Designing a minibinder against a bacterial pyrophosphokinase

The surface covered by this binder consists of a helix, a neighbouring strand and adjoining loops of 2-amino-4-hydroxy-6-hydroxymethyldihydropteridine pyrophosphokinase, a bacterial enzyme of folate synthesis. The 94-residue binder lays its second and third helices across this patch. All structures and binding outcomes here are computational predictions, and none comes from an assay.

Target sequence: MVRAFIGIGSNVGDRQAQAERALTHLSQHPQIEILKISRWHETKAVCLPGETQPDFINGAVQIETALMPEALHRTLKQIELRMGREPRPKKWRPRLIDLDLLFYGDQIVETPALKIPHPHAHERLFVLEPLAEIAPDFVHPVLKKAVAKLYRDMLERPQ

Starting binder sequence: SEAARAMRRRLGEEFFEQLLVESGGSRPERPSLRAVGRALEKVAMRVADAGTRSSQDELRFLFRFPRALRPFREKGERPSYEQILAAYEAVAAE

Predicted complex (target, then binder):
């Protein structure tokens, strides 16, 4: 069993319900156990001038898994696809749910299909904030910095 | 807290009622882990669809429960109903 971290994002419809349905699908996989769930954080969408988008809800999940990195990645993509095809209440529309594999233990994977650690995790507040909440002491295997340190560094960056 | 205990009690009642449904309408002596999984999924999906302020804490609690049953899954064994109840109550006491 390996400790892994997954980023969750949704910005359309009932965002909390979509994120929580994704957690339920993840929890039903026999080789996945959910250990920690961050609170949901609202994050402003970045839009072109004259455009609007709903704000995101973002969170992070710590799991324990027997799946290899590539199989875990495929499982996350299958959940995204499954949720796009499920019947929903009329107030929900088929909308994007993002499940990103951020870390897989201390492994470094660099293939055309999969990059672990996620190449942008260390530079995104909407990733680092929920991660710091649930795993502040987790050390980035490339940068050799704890998540809490990466988060503080982002908050203190000049413009 | 009192609210957390009440929440865990309500979820337990719902889960065991759903386990009865998933087991063919009568209390099983040794429920299948598939029936347990389906019951848990239905409760968790109801919580998610409700989307209340407490839904995340409810899901955190519900998702701790499958871990308590991992030894049965690893051995290919079915827990007794009483073992499921004891596992639920142990997680609820955490």
């Amino acid at each position: 069993m390996v400790r892994a971290f997954i980023g969750i994002g949704s910005n359309v419809g009932d965002r909390q319900a979509q994120a929580e349905r994704a957690l339920t699908h993840l929890s039903q996989h026999p080789q996945i156990e959910i250990l920690k769930i961050s609170r949901w954080h609202e994050t402003k969408a970045v839009c072109l001038p004259g455009e609007t988008q709903p704000d995101f809800i973002n969170g992070a999940v710590q799991i324990e898994t027997a799946l290899m990195p590539e199989a875990l990645h495929r499982t996350l993509k299958q959940i995204e696809l499954r949720m796009g095809r499920e019947p929903r209440p009329k107030k929900w529309r088929p909308r994007l749910i993002d499940l990103d594999l951020l870390f897989y233990g201390d492994q470094i994977v660099e293939t055309p299909a999969l990059k672990i650690p996620h190449p942008h995790a260390h530079e995104r507040l909407f990733v680092l904030e929920p991660l710091a909440e649930i795993a502040p002491d987790f050390v980035h295997p490339v940068l050799k910095k704890a998540v809490a340190k990466l988060y503080r560094d982002m908050l203190e960056r000049p413009q | 807290s009192e609210a957390a205990r009440a929440m865990r009690r309500r979820l337990g009642e719902e889960f065991f009622e759903q386990l009865l449904v998933e087991s063919g309408g009568s209390r099983p002596e040794r429920p299948s882990l598939r029936a347990v999984g389906r019951a848990l999924e239905k409760v968790a999906m109801r919580v998610a669809d409700a989307g209340t302020r407490s839904s995340q804490d409810e899901l955190r609690f519900l998702f701790r429960f499958p871990r308590a049953l991992r030894p049965f899954r690893e051995k290919g064994e079915r827990p007794s109903y009483e073992q499921i109840l004891a596992a639920y109550e142990a997680v609820a006491a955490e």

Each variant is made from the running best, initially the starting binder, and compared with it.

1. R67A shortens Arg67 in binder helix 3, which packs against Glu33 and Leu35 of the target strand. Predicted affinity is severely compromised, and the edit is dropped. No reliable bound arrangement emerges, suggesting that alanine is too short to cover this stretch of strand.

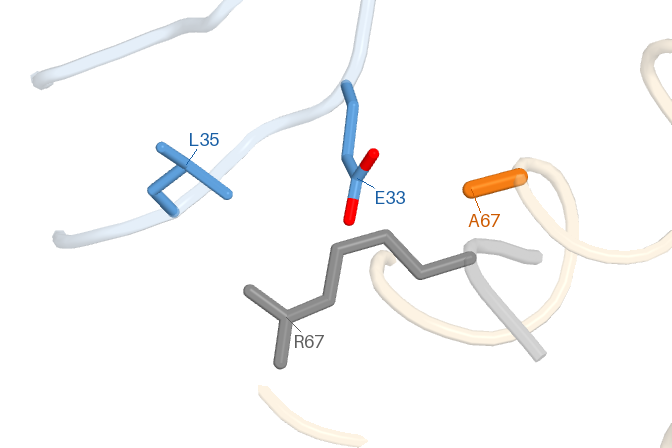
R67A beside target Glu33 and Leu35, with the old side chain gray, the new one orange and target residues blue. These views use one predicted model apiece and draw its polar contacts as dashes; some don't hold up in repeat predictions, and the text doesn't count them.

2. R70A replaces binder Arg70, one turn further along, which lies against target Glu33 and forms salt bridges with it and Glu64. There is reason to expect that R70A makes binding much weaker, so Arg70 stays. The complex cannot be modelled with confidence, probably because the acidic pair loses its positive partner.

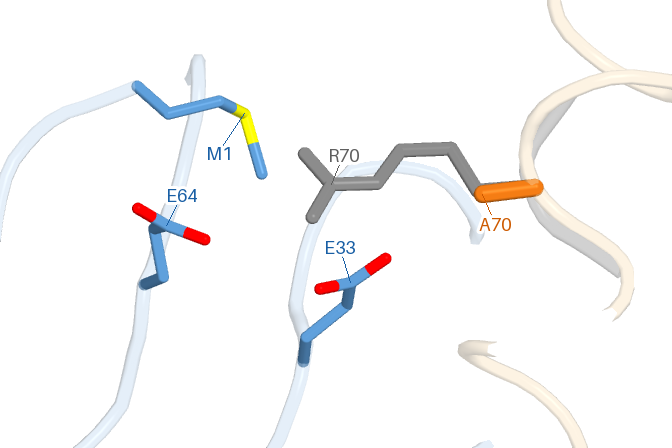
R70A, laid onto the earlier design's pose, with target Met1, Glu33 and Glu64.

3. F63I alters binder Phe63, whose ring sits between the target's helix (Leu23, Thr24, Ser27) and strand (Ile34, Ile37). Think of F63I as a major downgrade to predicted binding; it is discarded. The binder's placement becomes uncertain. Isoleucine is also hydrophobic, so the ring's size and shape likely matter.

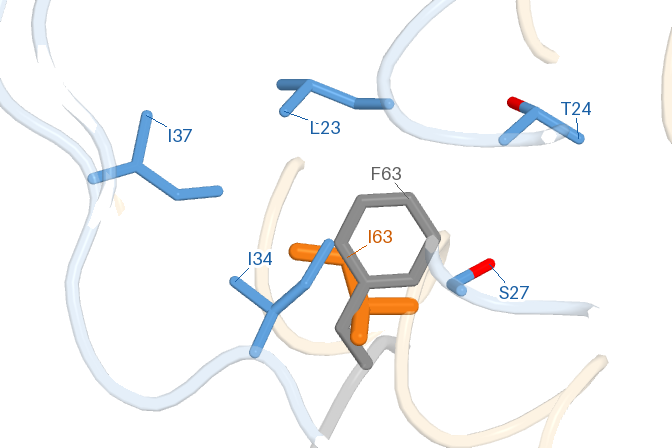
F63I among target Leu23, Thr24, Ser27, Ile34 and Ile37.

4. E41G removes the side chain of Glu41 in binder helix 2, which rests on target Gln28. Benchmarked against the running best, this variant ranks higher for predicted binding and takes its place. Gly41 only grazes target Thr24 and Gln28. No added contact explains the gain, though glutamate may have crowded the target helix.

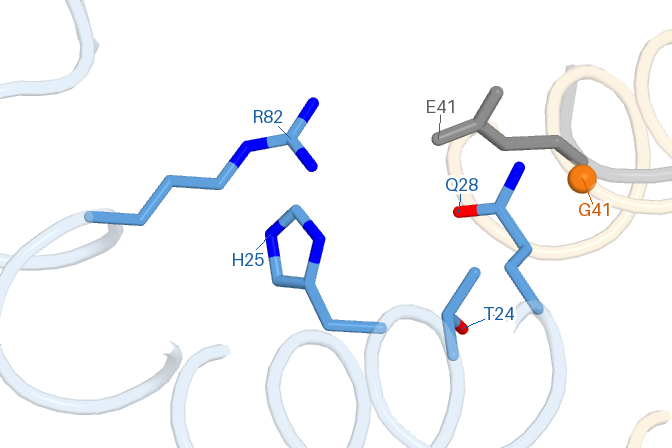
E41G near target Thr24, His25, Gln28 and Arg82.

5. P31F/R34E/Q56L changes binder Pro31, in a loop, and Arg34, in helix 2, neither in steady contact with the target. It also changes Gln56 in helix 3, which packs on target Ile37 and Trp40 and hydrogen-bonds to the Ser38 backbone. The result is predicted to grip more firmly, and all three edits carry forward. Phe31 and Glu34 stay off the interface, while Leu56 gives up the hydrogen bond and lies against target Ile37, Arg39 and Trp40. Leucine plausibly suits these largely nonpolar neighbours, but its contribution is not isolated.

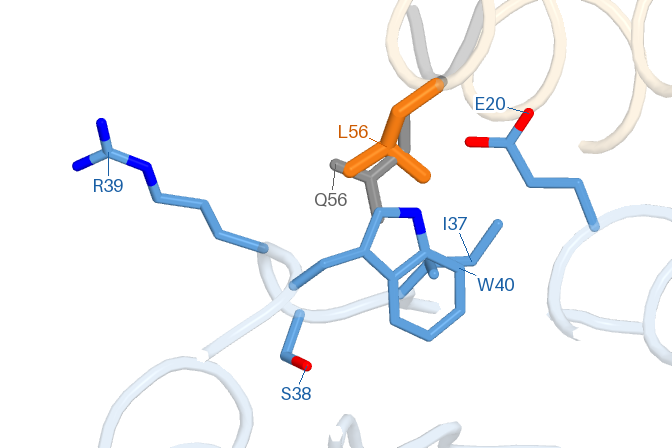
Q56L with target Ile37, Ser38, Arg39 and Trp40.

6. A48Y/F63L/R70P alters binder Ala48, which sits against target Glu20 and Arg21 from helix 2, along with Phe63, between target helix and strand, and Arg70, the partner of target Glu33 and Glu64. Computed affinity falls sharply, and the set is dropped. No dependable complex is found. Tyrosine may be too bulky, leucine lacks the ring, and proline removes a charge and disrupts helices; any of these could be responsible.

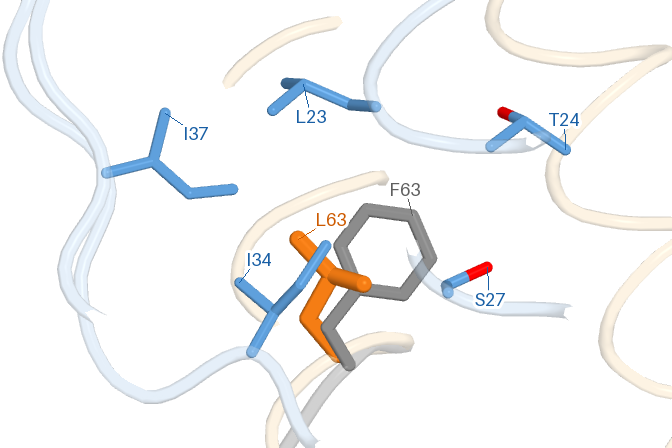
F63L, laid onto the earlier design's pose, with target Leu23, Thr24, Ser27, Ile34 and Ile37.

7. L40I/A44N/L56E changes binder Leu40, which brushes target Gln28, Ala44, which packs on Thr24, and Leu56, which covers Ile37, Arg39 and Trp40. Binding is expected to be much weaker, so none is kept. The model settles on no clear pose. Polar groups at the packing positions 44 and 56 may be costly, although the edits cannot be separated.

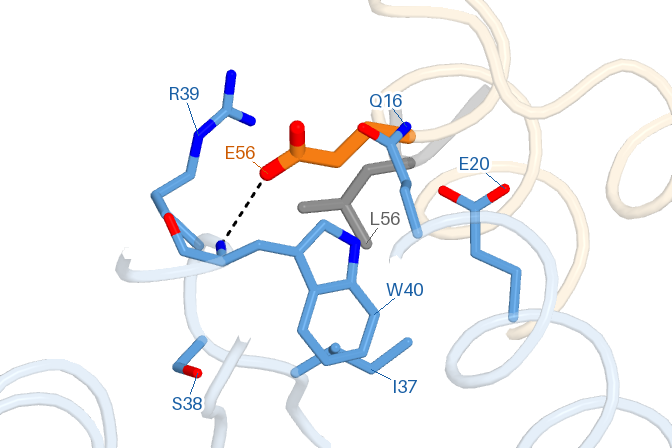
L56E near target Glu20, Ile37, Arg39 and Trp40.

8. R60L replaces Arg60 in binder helix 3, which packs on target Ile37 and hydrogen-bonds to its backbone. It counts as a downgrade to predicted binding and is set aside. Leu60 keeps the packing, but its side chain cannot donate a hydrogen bond. That loss likely outweighs a new salt bridge between binder Arg67 and target Glu33.

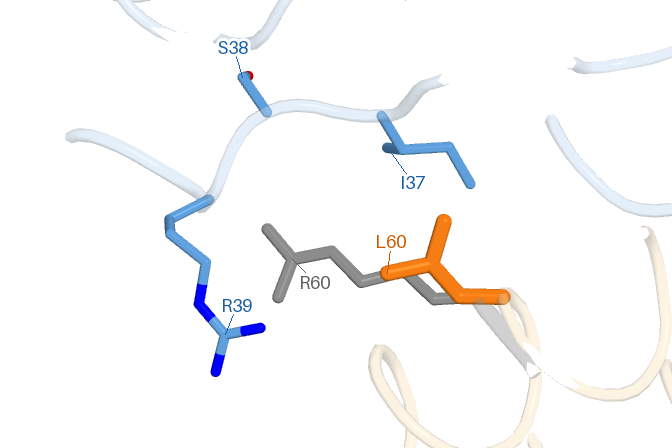
R60L beside target Ile37, Ser38 and Arg39.

9. L59N swaps Leu59 in binder helix 3, which lies against target Glu20, for asparagine. The variant ranks far below the running best for predicted binding, and Leu59 remains. Asn59 scarcely reaches Glu20, the binder shifts, and its Leu56 loses contact with target Ile37. Leucine's nonpolar bulk apparently helps seat the helix.

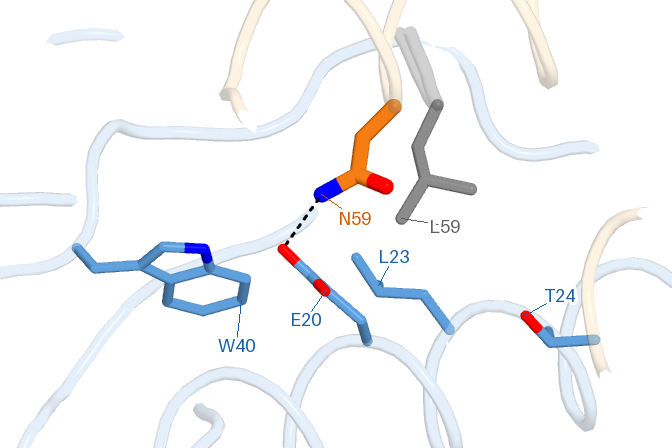
L59N with target Glu20, Leu23, Thr24 and Trp40.

10. L59M puts methionine in place of the same leucine, against target Glu20. It yields a binder predicted to grip about as firmly, so the running best is unchanged. Met59 preserves the packing. Together with L59N, this suggests a need for a sizeable nonpolar side chain, with some freedom in shape.

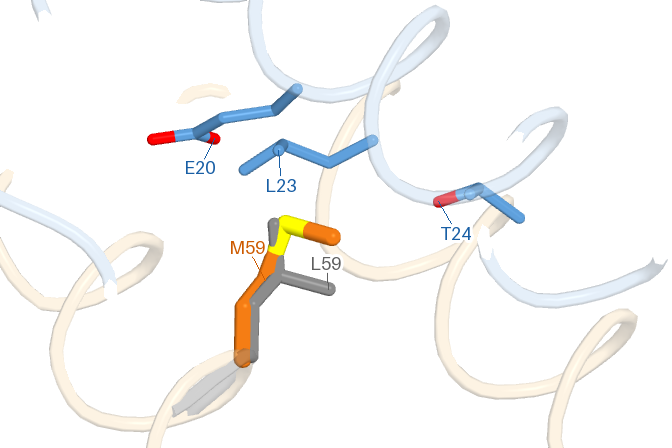
L59M with target Glu20, Leu23 and Thr24.

11. P66R replaces Pro66 in binder helix 3, which only skims target Glu33. Predicted affinity improves, making this the running best. Arg66 packs on target Ser27, hydrogen-bonds to the backbones of Ser27, His29 and Ile32, and forms a salt bridge with Glu33. Arginine probably suits the exposed carbonyls where the target helix ends, and removing proline may steady the binder helix. Elsewhere, binder Gly37 loses a backbone hydrogen bond to target Gln28, Arg60 stops packing on Ile37, and Arg70 trades its Glu33 salt bridge for packing.

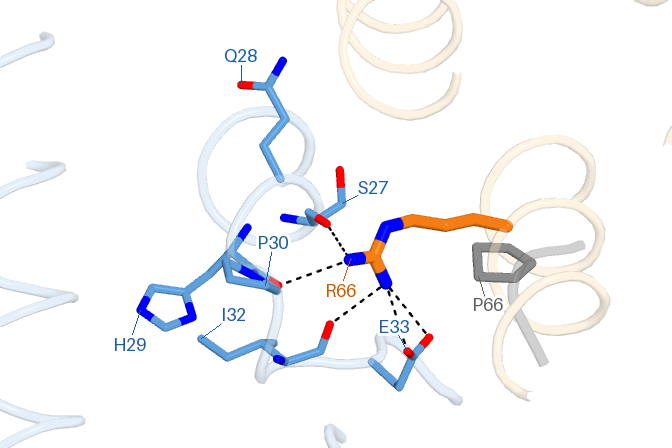
P66R with target Ser27, His29, Ile32 and Glu33.

12. G41E/V47P/S54D restores glutamate at binder Gly41, which grazes target Thr24 and Gln28, and changes Val47 (helix 2) and Ser54 (helix 3), neither a steady contact. There is reason to expect weaker binding, and the edits are dropped. Glu41 packs on Thr24 and Gln28, and binder Phe63 gains contact with Thr24, while Pro47 and Asp54 stay clear of the target. However, binder Ala48 leaves target Glu20 and Arg21, and Asp49 loses its salt bridge to Arg21. Proline may distort helix 2, and reversing E41G may also contribute.

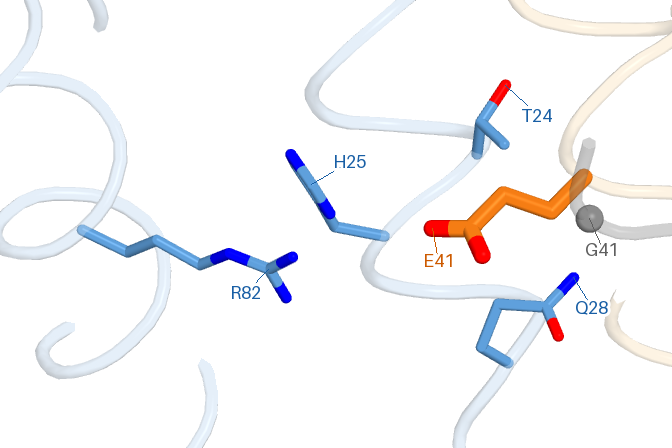
G41E near target Thr24, His25, Gln28 and Arg82.

13. D49I/R67F/R73N replaces binder Asp49 and Arg73, salt-bridged to target Arg21 and Glu33 respectively, and Arg67, which now hydrogen-bonds to the target's Ile34 backbone and packs on Leu35. Think of the set as a large predicted downgrade, which is not kept. Ile49 merely brushes target Ala17, Phe67 lies on Glu33 and Leu35, and Asn73 makes no lasting contact. The combined loss of polar pairings is the likely cause.

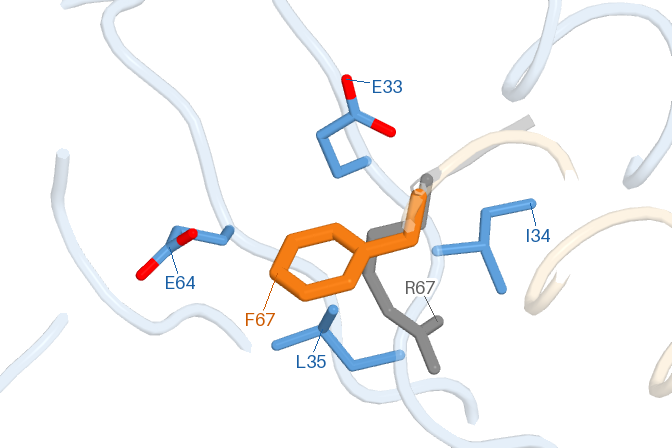
R67F with target Glu33, Ile34, Leu35 and Glu64.

14. R60F/F63Y/R66F changes binder Arg60, bonded to the target's Ile37 backbone, Phe63, nestled among Leu23, Ser27, Ile34 and Ile37, and Arg66, bonded to the helix end and Glu33. Against the running best, the variant ranks far lower for predicted binding and is discarded. Phe60 packs on target Leu35, Lys36 and Ile37, and Tyr63 adds packing and hydrogen bonds at Thr24, but Phe66 hardly reaches Ser27. Losing the arginines' polar bonds probably dominates, though tyrosine's own effect is unknown.

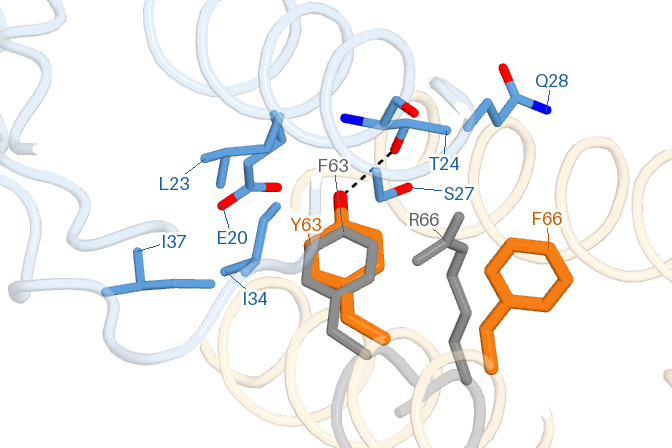
F63Y and R66F with target Leu23, Thr24, Ser27, Ile34 and Ile37.

15. A86E alters Ala86 in binder helix 4, which has no steady target contact. The modelled grip is about as firm as before, and the edit is not adopted. Glu86 also lies away from the interface, which likely explains the neutral result.

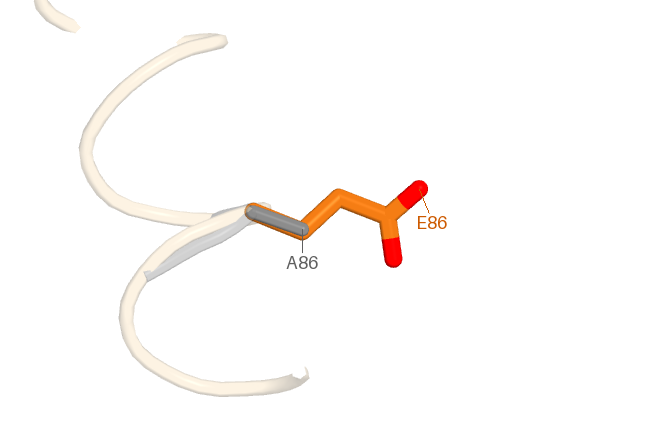
A86E, with no target residue close enough to be drawn.

The best design overall is variant 11, carrying P31F/R34E/E41G/Q56L/P66R. It has a confidently modelled interface and is predicted to bind far better than the starting binder.

Final binder sequence: SEAARAMRRRLGEEFFEQLLVESGGSRPERFSLEAVGRALGKVAMRVADAGTRSSLDELRFLFRFRRALRPFREKGERPSYEQILAAYEAVAAE

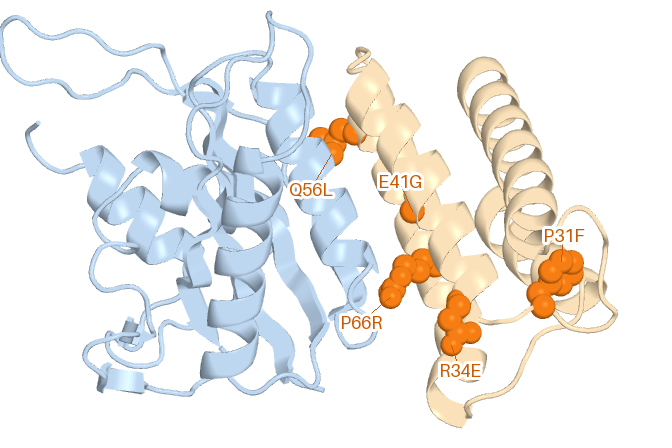
The final complex, with the target pale blue, the binder pale orange and side chains that differ from the start as orange spheres.

Against this target, the predictions favor a nonpolar centre flanked by arginines on binder helix 3. Phe63 fits between the target's helix and strand, leucine or methionine at 59 rests on Glu20, and Leu56 covers Ile37 and Trp40. Arginines at 60, 66 and 67 bond to the target backbone, while those at 66, 70 and 73 pair with Glu33 or Glu64. On helix 2, the predictions prefer glycine to glutamate at 41. The favored design also keeps Ala44, Met45 and Ala48 against the target helix and Asp49 opposite Arg21, though none of these is tested alone. The edits to avoid are those that strip the arginines' polar groups, remove the ring at 63 or put a small polar residue at 59, and probably those that introduce proline into either contact helix.